Mutating an antibody Fv against a Eubacteriales response regulator

The starting design is an antibody Fv, numbered sequentially along each chain: VH: EVQLVESGGGLVQPGRSLRLSCAASGFTLSDYSMHWARQVPGKGLEWVSGISANMGRTEYADSVKGRFAMSRDNAKNSLYLEMNSLRTEDTALYYCAKEWGPYEDPSVGGLDVWGQGTTVTVSS VL: DIQMTQSPSSLSASVGDRVTITCRASQSIYNALSWYQQKPGKAPKLLINSASTLQSGVPPWFSGSGSGTDFTLTISSLQPEDFATYYCQQDFLHPYTFGQGTKVEIK

Its target is a response regulator from Eubacteriales, possibly a single domain of it: MNILVIDNDPAELERLTACLQEKGADVKVTAFTDPLLAVKYGYNNPVDVVYAKTDMRGLGGEDVARLLRNIHPDIRIELQDT

The two are predicted to dock like this:
Amino acid sequence: MNILVIDNDPAELERLTACLQEKGADVKVTAFTDPLLAVKYGYNNPVDVVYAKTDMRGLGGEDVARLLRNIHPDIRIELQDT
Amino acid sequence: EVQLVESGGGLVQPGRSLRLSCAASGFTLSDYSMHWARQVPGKGLEWVSGISANMGRTEYADSVKGRFAMSRDNAKNSLYLEMNSLRTEDTALYYCAKEWGPYEDPSVGGLDVWGQGTTVTVSS
Amino acid sequence: DIQMTQSPSSLSASVGDRVTITCRASQSIYNALSWYQQKPGKAPKLLINSASTLQSGVPPWFSGSGSGTDFTLTISSLQPEDFATYYCQQDFLHPYTFGQGTKVEIK
Repeated sequence: MNILVIDNDPAELERLTACLQEKGADVKVTAFTDPLLAVKYGYNNPVDVVYAKTDMRGLGGEDVARLLRNIHPDIRIELQDT
Repeated sequence: EVQLVESGGGLVQPGRSLRLSCAASGFTLSDYSMHWARQVPGKGLEWVSGISANMGRTEYADSVKGRFAMSRDNAKNSLYLEMNSLRTEDTALYYCAKEWGPYEDPSVGGLDVWGQGTTVTVSS
Repeated sequence: DIQMTQSPSSLSASVGDRVTITCRASQSIYNALSWYQQKPGKAPKLLINSASTLQSGVPPWFSGSGSGTDFTLTISSLQPEDFATYYCQQDFLHPYTFGQGTKVEIK
């Protein structure tokens, strides 16, 4: 399972990444502080689930969700509040 | 050491087909988004097509969609551009280019390595 | 398609001058903008990606700024080797569109 995690705050990003990696050996977590980098990653790679902070500098979580769903129609979106 | 070399350009009549090749060395071609761009001599640059890393998703400019097909051969570390139903307005110098990879670095985008180009002339 | 408009189309400047080139997108492209230098008979060379990130080996007198729709390439002290045509390009959405170019002549 390919999980993408996006949060401008590196500490929160690291915490959520660690939490998600405990879900199993076949879980791959890829993390970005920059939402545009994350969308570009999703253009080139498979993504099953994205965890994205709603409020972010540049692209917010809803914009990220829209862009990634165009690339991966079956992607699961988990927006995170402040 | 990272290098791209285009070939296969030439003079061709309208309505005919041509296949361009781009040989990559010094990097694994499928690890990066790869692109074709073209330039009419003395004019600006135009993006033609792209192929995504790993997944191999192709995209095309509207002016070539349905006529051009981009592909790659990982065993030969090479890109191809099949150009069908060629028109005089397809006359240009054609470049292949490598995009800076988003998964390697915090910055992303931009065509960081270009070939020297191969000339396609479509004329009666 | 996202239209990219460069200004000016051409300029002349002396060695040591500060030169600015602007690029405007028809819609927000966030920071998904690259700047290229092209000398006659050569392929384009990437100078800047992500609006402001200077590529390795690019001289420190080049800089980029802006986000959203308005972007600037600055050459803080023009050198003889900087005579060239400069292009911006958005890489936010396909097709990745270029500006029409700005020719910089040294005089």

The Fv sits over the target helix that carries K40, Y43 and N44. VH E99 and VL D91 form salt bridges with target K40, and VL Y96 adds a hydrogen bond. On one side, CDR-H2 lies along target Y43 to P46; on the other, VL side chains cover target L36, L59 and L67. All structures and binding effects here are computed, not measured, and may be mistaken.

1. VH R57P puts proline in place of a CDR-H2 arginine that rests against target Y43. The variant is predicted to bind far worse than its parent, the best design so far. No reliable pose emerges, but proline may both remove the contact and strain the backbone.

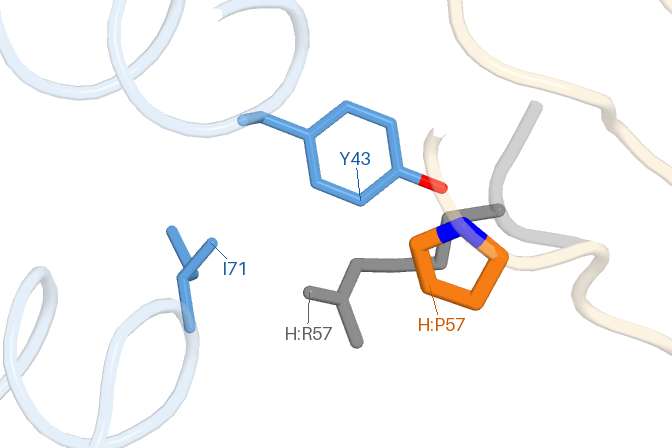
VH R57P laid onto the parent's pose near target Y43 and I71, with the old side chain gray, the new one orange and target residues blue. Here and below, any dashes link polar atoms that lie close in one sampled model; the text goes by what most predictions agree on, which may be fewer bonds.

2. VH A53L enlarges a CDR-H2 alanine that touches target N44 and hydrogen-bonds to it through the backbone. The modelled interaction gets much weaker, and the Fv cannot be placed with confidence. Leucine probably needs more room than this close approach allows.

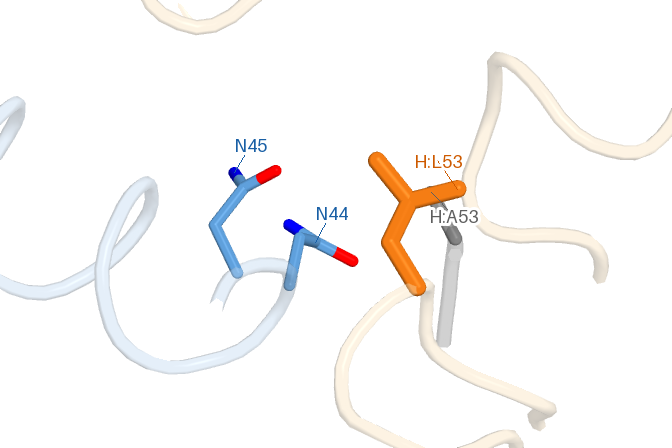
VH A53L laid onto the parent's pose beside target N44 and N45.

3. VH A53Y gives the same position against target N44 an aromatic ring with a polar tip. This mutation is expected to reduce affinity sharply. The pose is again uncertain, suggesting that a hydroxyl cannot make up for the bulk.

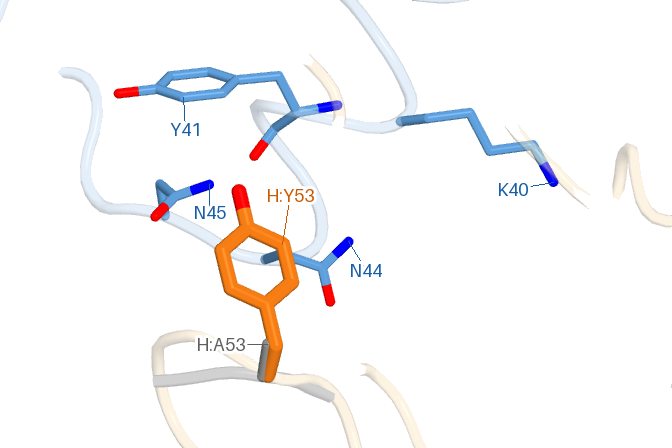
VH A53Y on the parent's pose, with target K40, Y41, N44 and N45.

4. VH A53P swaps that alanine beside target N44 for a compact, rigid residue. Predicted binding is far worse, with no dependable pose. Proline lacks an amide hydrogen and restricts the backbone, so it may disrupt the hydrogen bond. The parent keeps alanine.

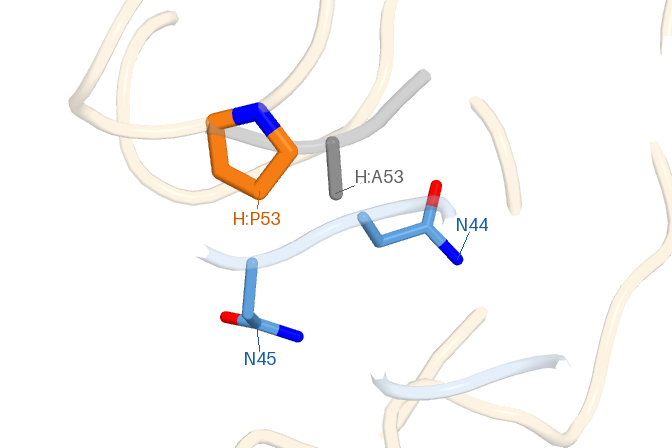
VH A53P beside target N44 and N45.

5. VL Y30N replaces a CDR-L1 tyrosine lying on the target loop at G58 and L59. The modelled interaction weakens greatly, leaving the new contacts unclear. A small, polar asparagine presumably cannot cover this surface as a broad ring does.

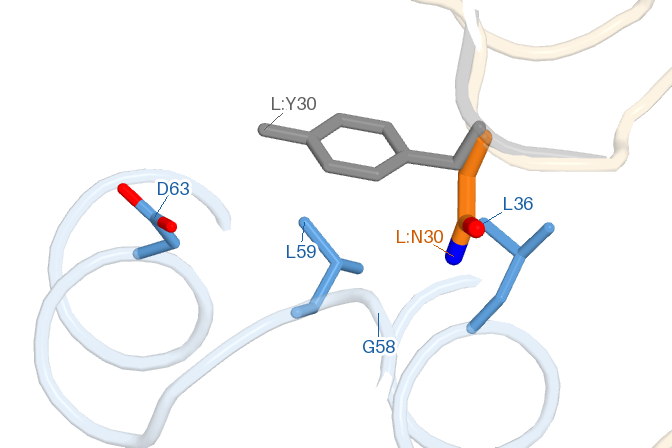
VL Y30N on the parent's pose, with target L36, G58, L59 and D63.

6. VH M55I changes a CDR-H2 methionine that touches target N44, N45, P46 and H72. The variant is predicted to bind better and becomes the parent. Isoleucine keeps target N44, N45 and P46 but no longer reaches H72. The contacts alone do not explain the gain, though a less flexible side chain may steady the loop.

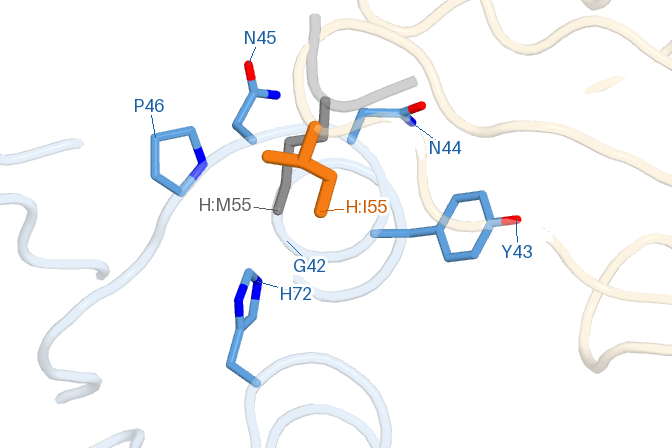
VH M55I among target G42 to P46 and H72.

7. VH P106W puts tryptophan in place of a CDR-H3 proline that only grazes target L37. Expected affinity is about the same, so proline stays. The tryptophan finds no lasting contact with the target, which is probably why its large surface adds nothing.

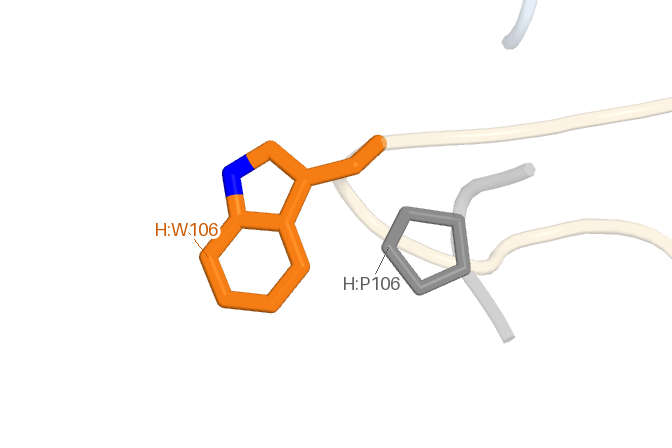
VH P106W with the parent laid onto the variant's pose and no target residue near enough to draw.

8. VH R57H shortens an arginine that, in the current parent, touches target Y43 and I71 and hydrogen-bonds to the backbone of target N70. The modelled interaction gets weaker. The Fv adopts a different pose, with histidine against target N45 and P46. Arginine's reach, which proline also lacks, may help hold the parent's arrangement.

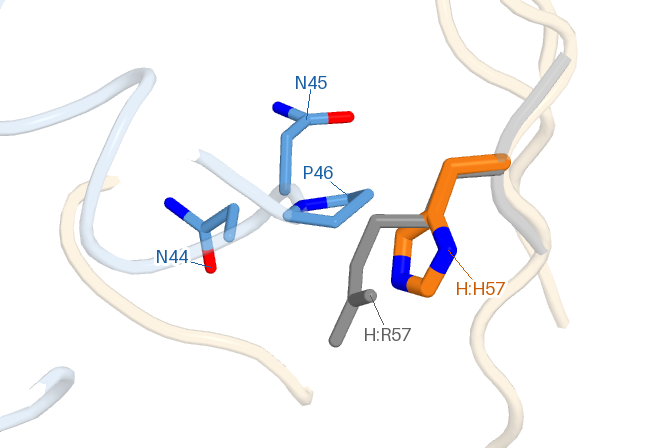
VH R57H near target N44, N45 and P46, with the parent laid onto the variant's pose.

9. VH V108F enlarges a CDR-H3 valine that sits against target L37 and K40. Predicted binding hardly changes, and valine is retained. Phenylalanine touches target L36 as well as both earlier partners, so the site seems to accept more hydrophobic bulk without rewarding it.

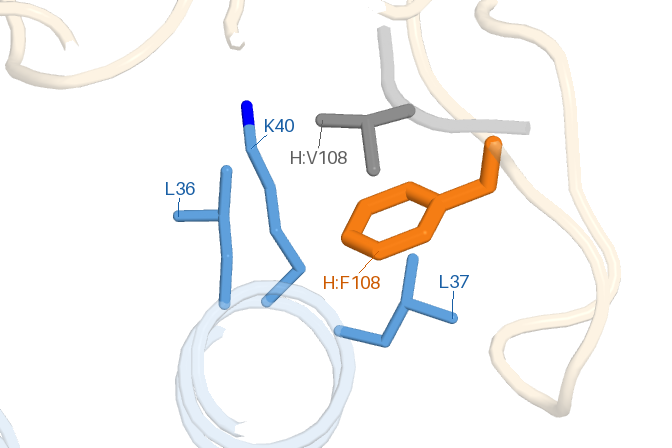
VH V108F with target L36, L37 and K40.

10. VL N31D adds a negative charge to CDR-L1, where asparagine just brushes target L36. The modelled interaction is essentially unchanged, and the mutation is not carried forward. Aspartate stays equally peripheral, which may explain the indifference. A backbone hydrogen bond appears between VH I55 and target N44 without evident benefit.

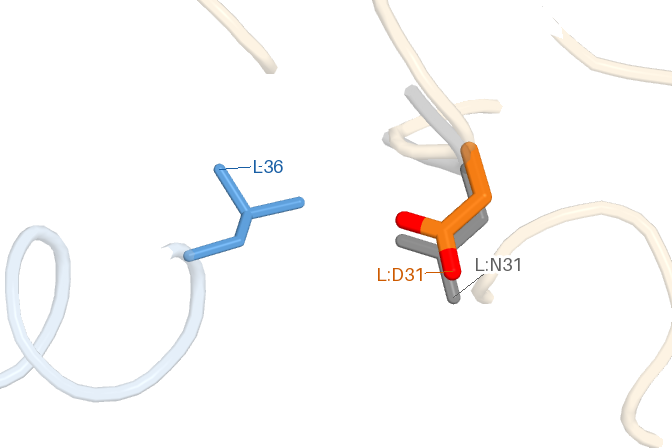
VL N31D near target L36.

11. VL F92L trims a CDR-L3 phenylalanine that contacts target L36 and L67. The mutation is expected to enhance affinity, and this variant becomes the parent. Leucine keeps target L67, while its backbone hydrogen-bonds to target Y43. Elsewhere, VL A32 now meets target L36, and VH N54 and I55 form backbone-to-backbone hydrogen bonds with target N44. The smaller side chain may let both chains settle closer to the helix.

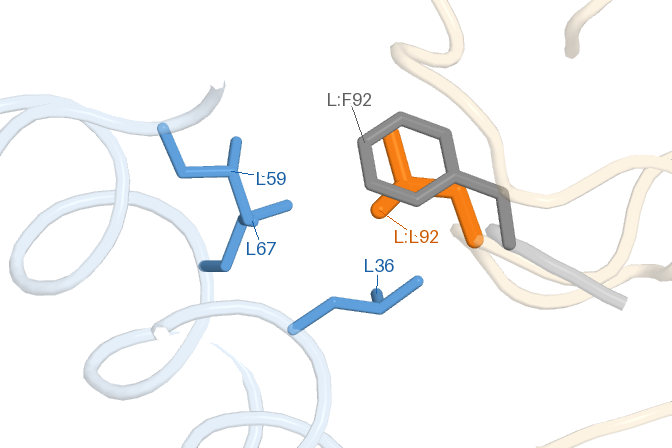
VL F92L with target L36, L59 and L67.

12. VH N54S shortens a CDR-H2 asparagine that hydrogen-bonds to target N45 and, backbone to backbone, to target N44. This variant is predicted to bind worse. Serine preserves the backbone bond but merely touches target N45, and VH S52 loses its contact with target N44. The longer amide is probably needed to make the missing hydrogen bond.

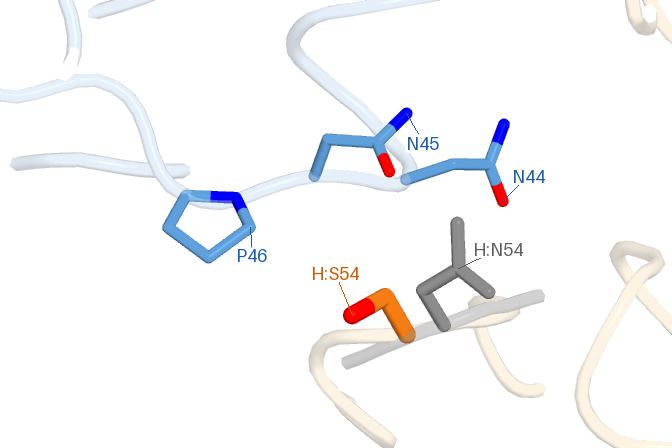
VH N54S with target N44, N45 and P46.

13. VL A32I introduces a branched side chain where a CDR-L1 alanine meets target L36. A large drop in affinity is expected. Isoleucine still touches that leucine, but VL Y30 loses target G58. The added bulk may push CDR-L1 out of position.

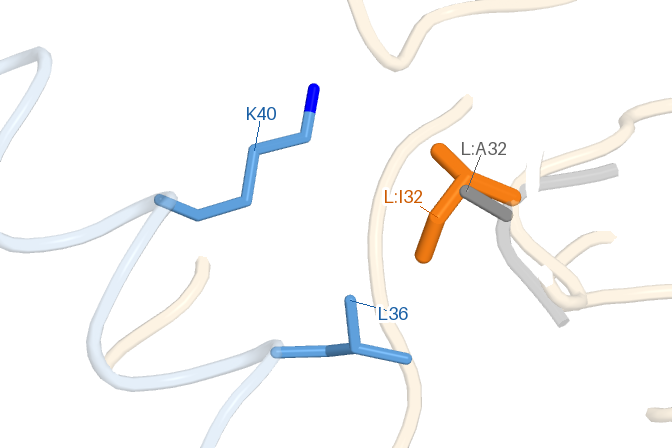
VL A32I with target L36 and K40.

14. VH S52I exchanges a small, polar CDR-H2 residue against target N44 for a larger, hydrophobic one. The modelled interaction becomes far weaker, and no trustworthy pose results. As at VH A53, crowding against the target helix is a plausible cause.

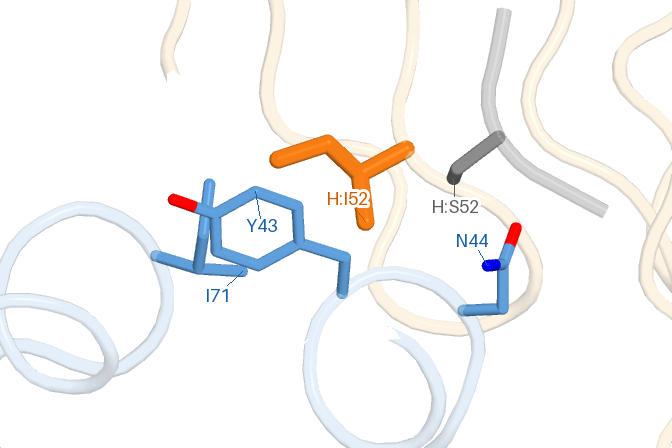
VH S52I with target Y43, N44 and I71.

15. VL A32Y places an aromatic ring where alanine contacts target L36. The variant is predicted to bind much worse. Tyrosine lies against target L37 and K40 instead; VH N54 and I55 lose their backbone bonds to target N44, and VH V108 loses target L36. Together with the isoleucine result, this suggests that bulk here disturbs how the Fv sits.

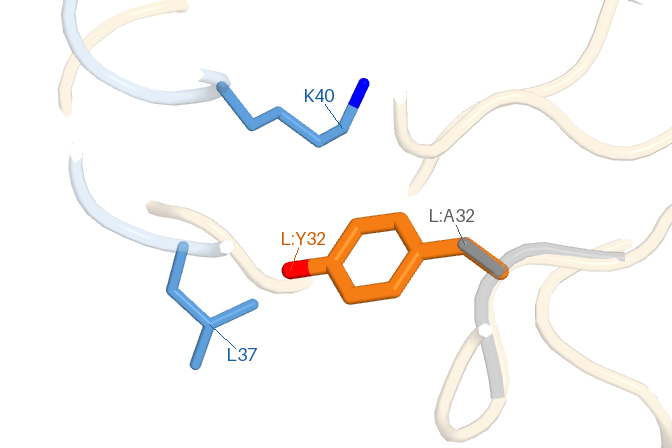
VL A32Y near target L37 and K40, with the parent laid onto the variant's pose.

16. VH Y103F removes the hydroxyl from a CDR-H3 tyrosine that touches target K40, Y41 and N44 and hydrogen-bonds to N44. Predicted affinity stays roughly level, so the parent stands. Phenylalanine only skims target Y41, implying that the lost contacts contribute little.

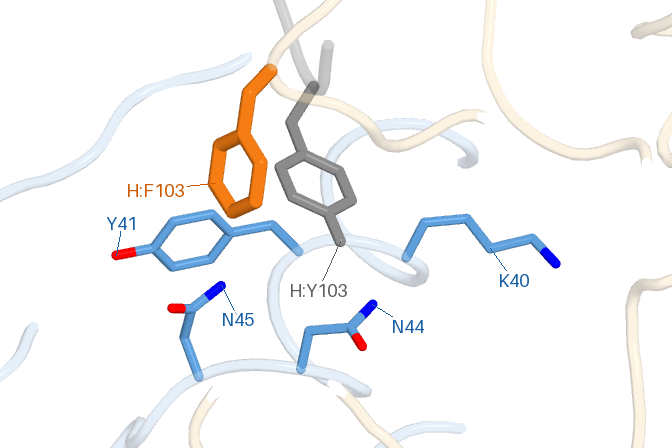
VH Y103F with target K40, Y41, N44 and N45.

17. VL H94F replaces a CDR-L3 histidine that leans on target Y43. The modelled interaction gets stronger, and the mutation is kept. Phenylalanine retains target Y43 and also reaches target I71. A larger, nonpolar ring likely suits this aromatic and aliphatic patch better than a polar imidazole.

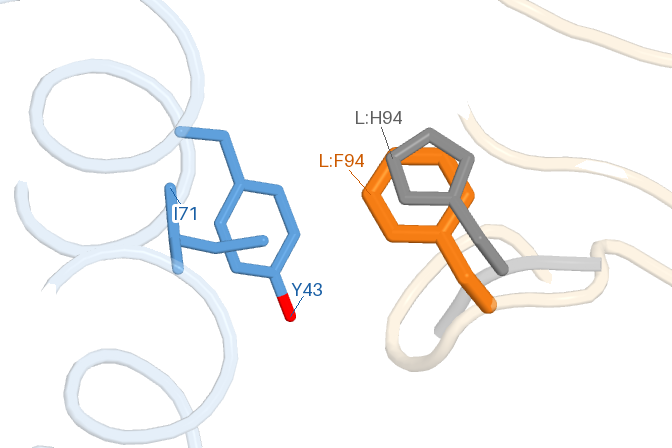
VL H94F with target Y43 and I71.

The best design overall carries VH M55I, VL F92L and VL H94F. It is predicted to bind far better than the starting design, with a confidently modelled interface. Its sequence is: VH: EVQLVESGGGLVQPGRSLRLSCAASGFTLSDYSMHWARQVPGKGLEWVSGISANIGRTEYADSVKGRFAMSRDNAKNSLYLEMNSLRTEDTALYYCAKEWGPYEDPSVGGLDVWGQGTTVTVSS VL: DIQMTQSPSSLSASVGDRVTITCRASQSIYNALSWYQQKPGKAPKLLINSASTLQSGVPPWFSGSGSGTDFTLTISSLQPEDFATYYCQQDLLFPYTFGQGTKVEIK

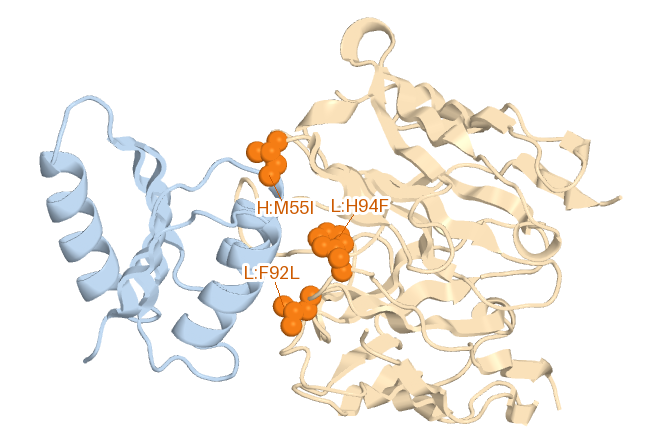
The final complex, with the target pale blue, the binder pale orange and side chains that differ from the start as orange spheres.

For this target, the predictions favor a polar center with well-fitted hydrophobic contacts around it. Target K40 remains held by the acidic VH E99 and VL D91, together with VL Y96, although no variant tests these positions. Along target N44 to P46, the preferred CDR-H2 has small residues at VH 52 and 53, a hydrogen-bonding asparagine at VH 54 and isoleucine at VH 55. A long arginine at VH 57 reaches target N70 and I71.

Over the hydrophobic surface, the predictions favor tyrosine at VL 30 on target G58 and L59, alanine at VL 32 beside target L36, leucine at VL 92 on target L67, and phenylalanine at VL 94 across target Y43 and I71. The mutations tried at VH 103, 106 and 108 and at VL 31 make little predicted difference. The changes to avoid are added bulk at VH 52, VH 53 or VL 32, proline at VH 53 or 57, and shorter side chains at VH 54, VH 57 or VL 30.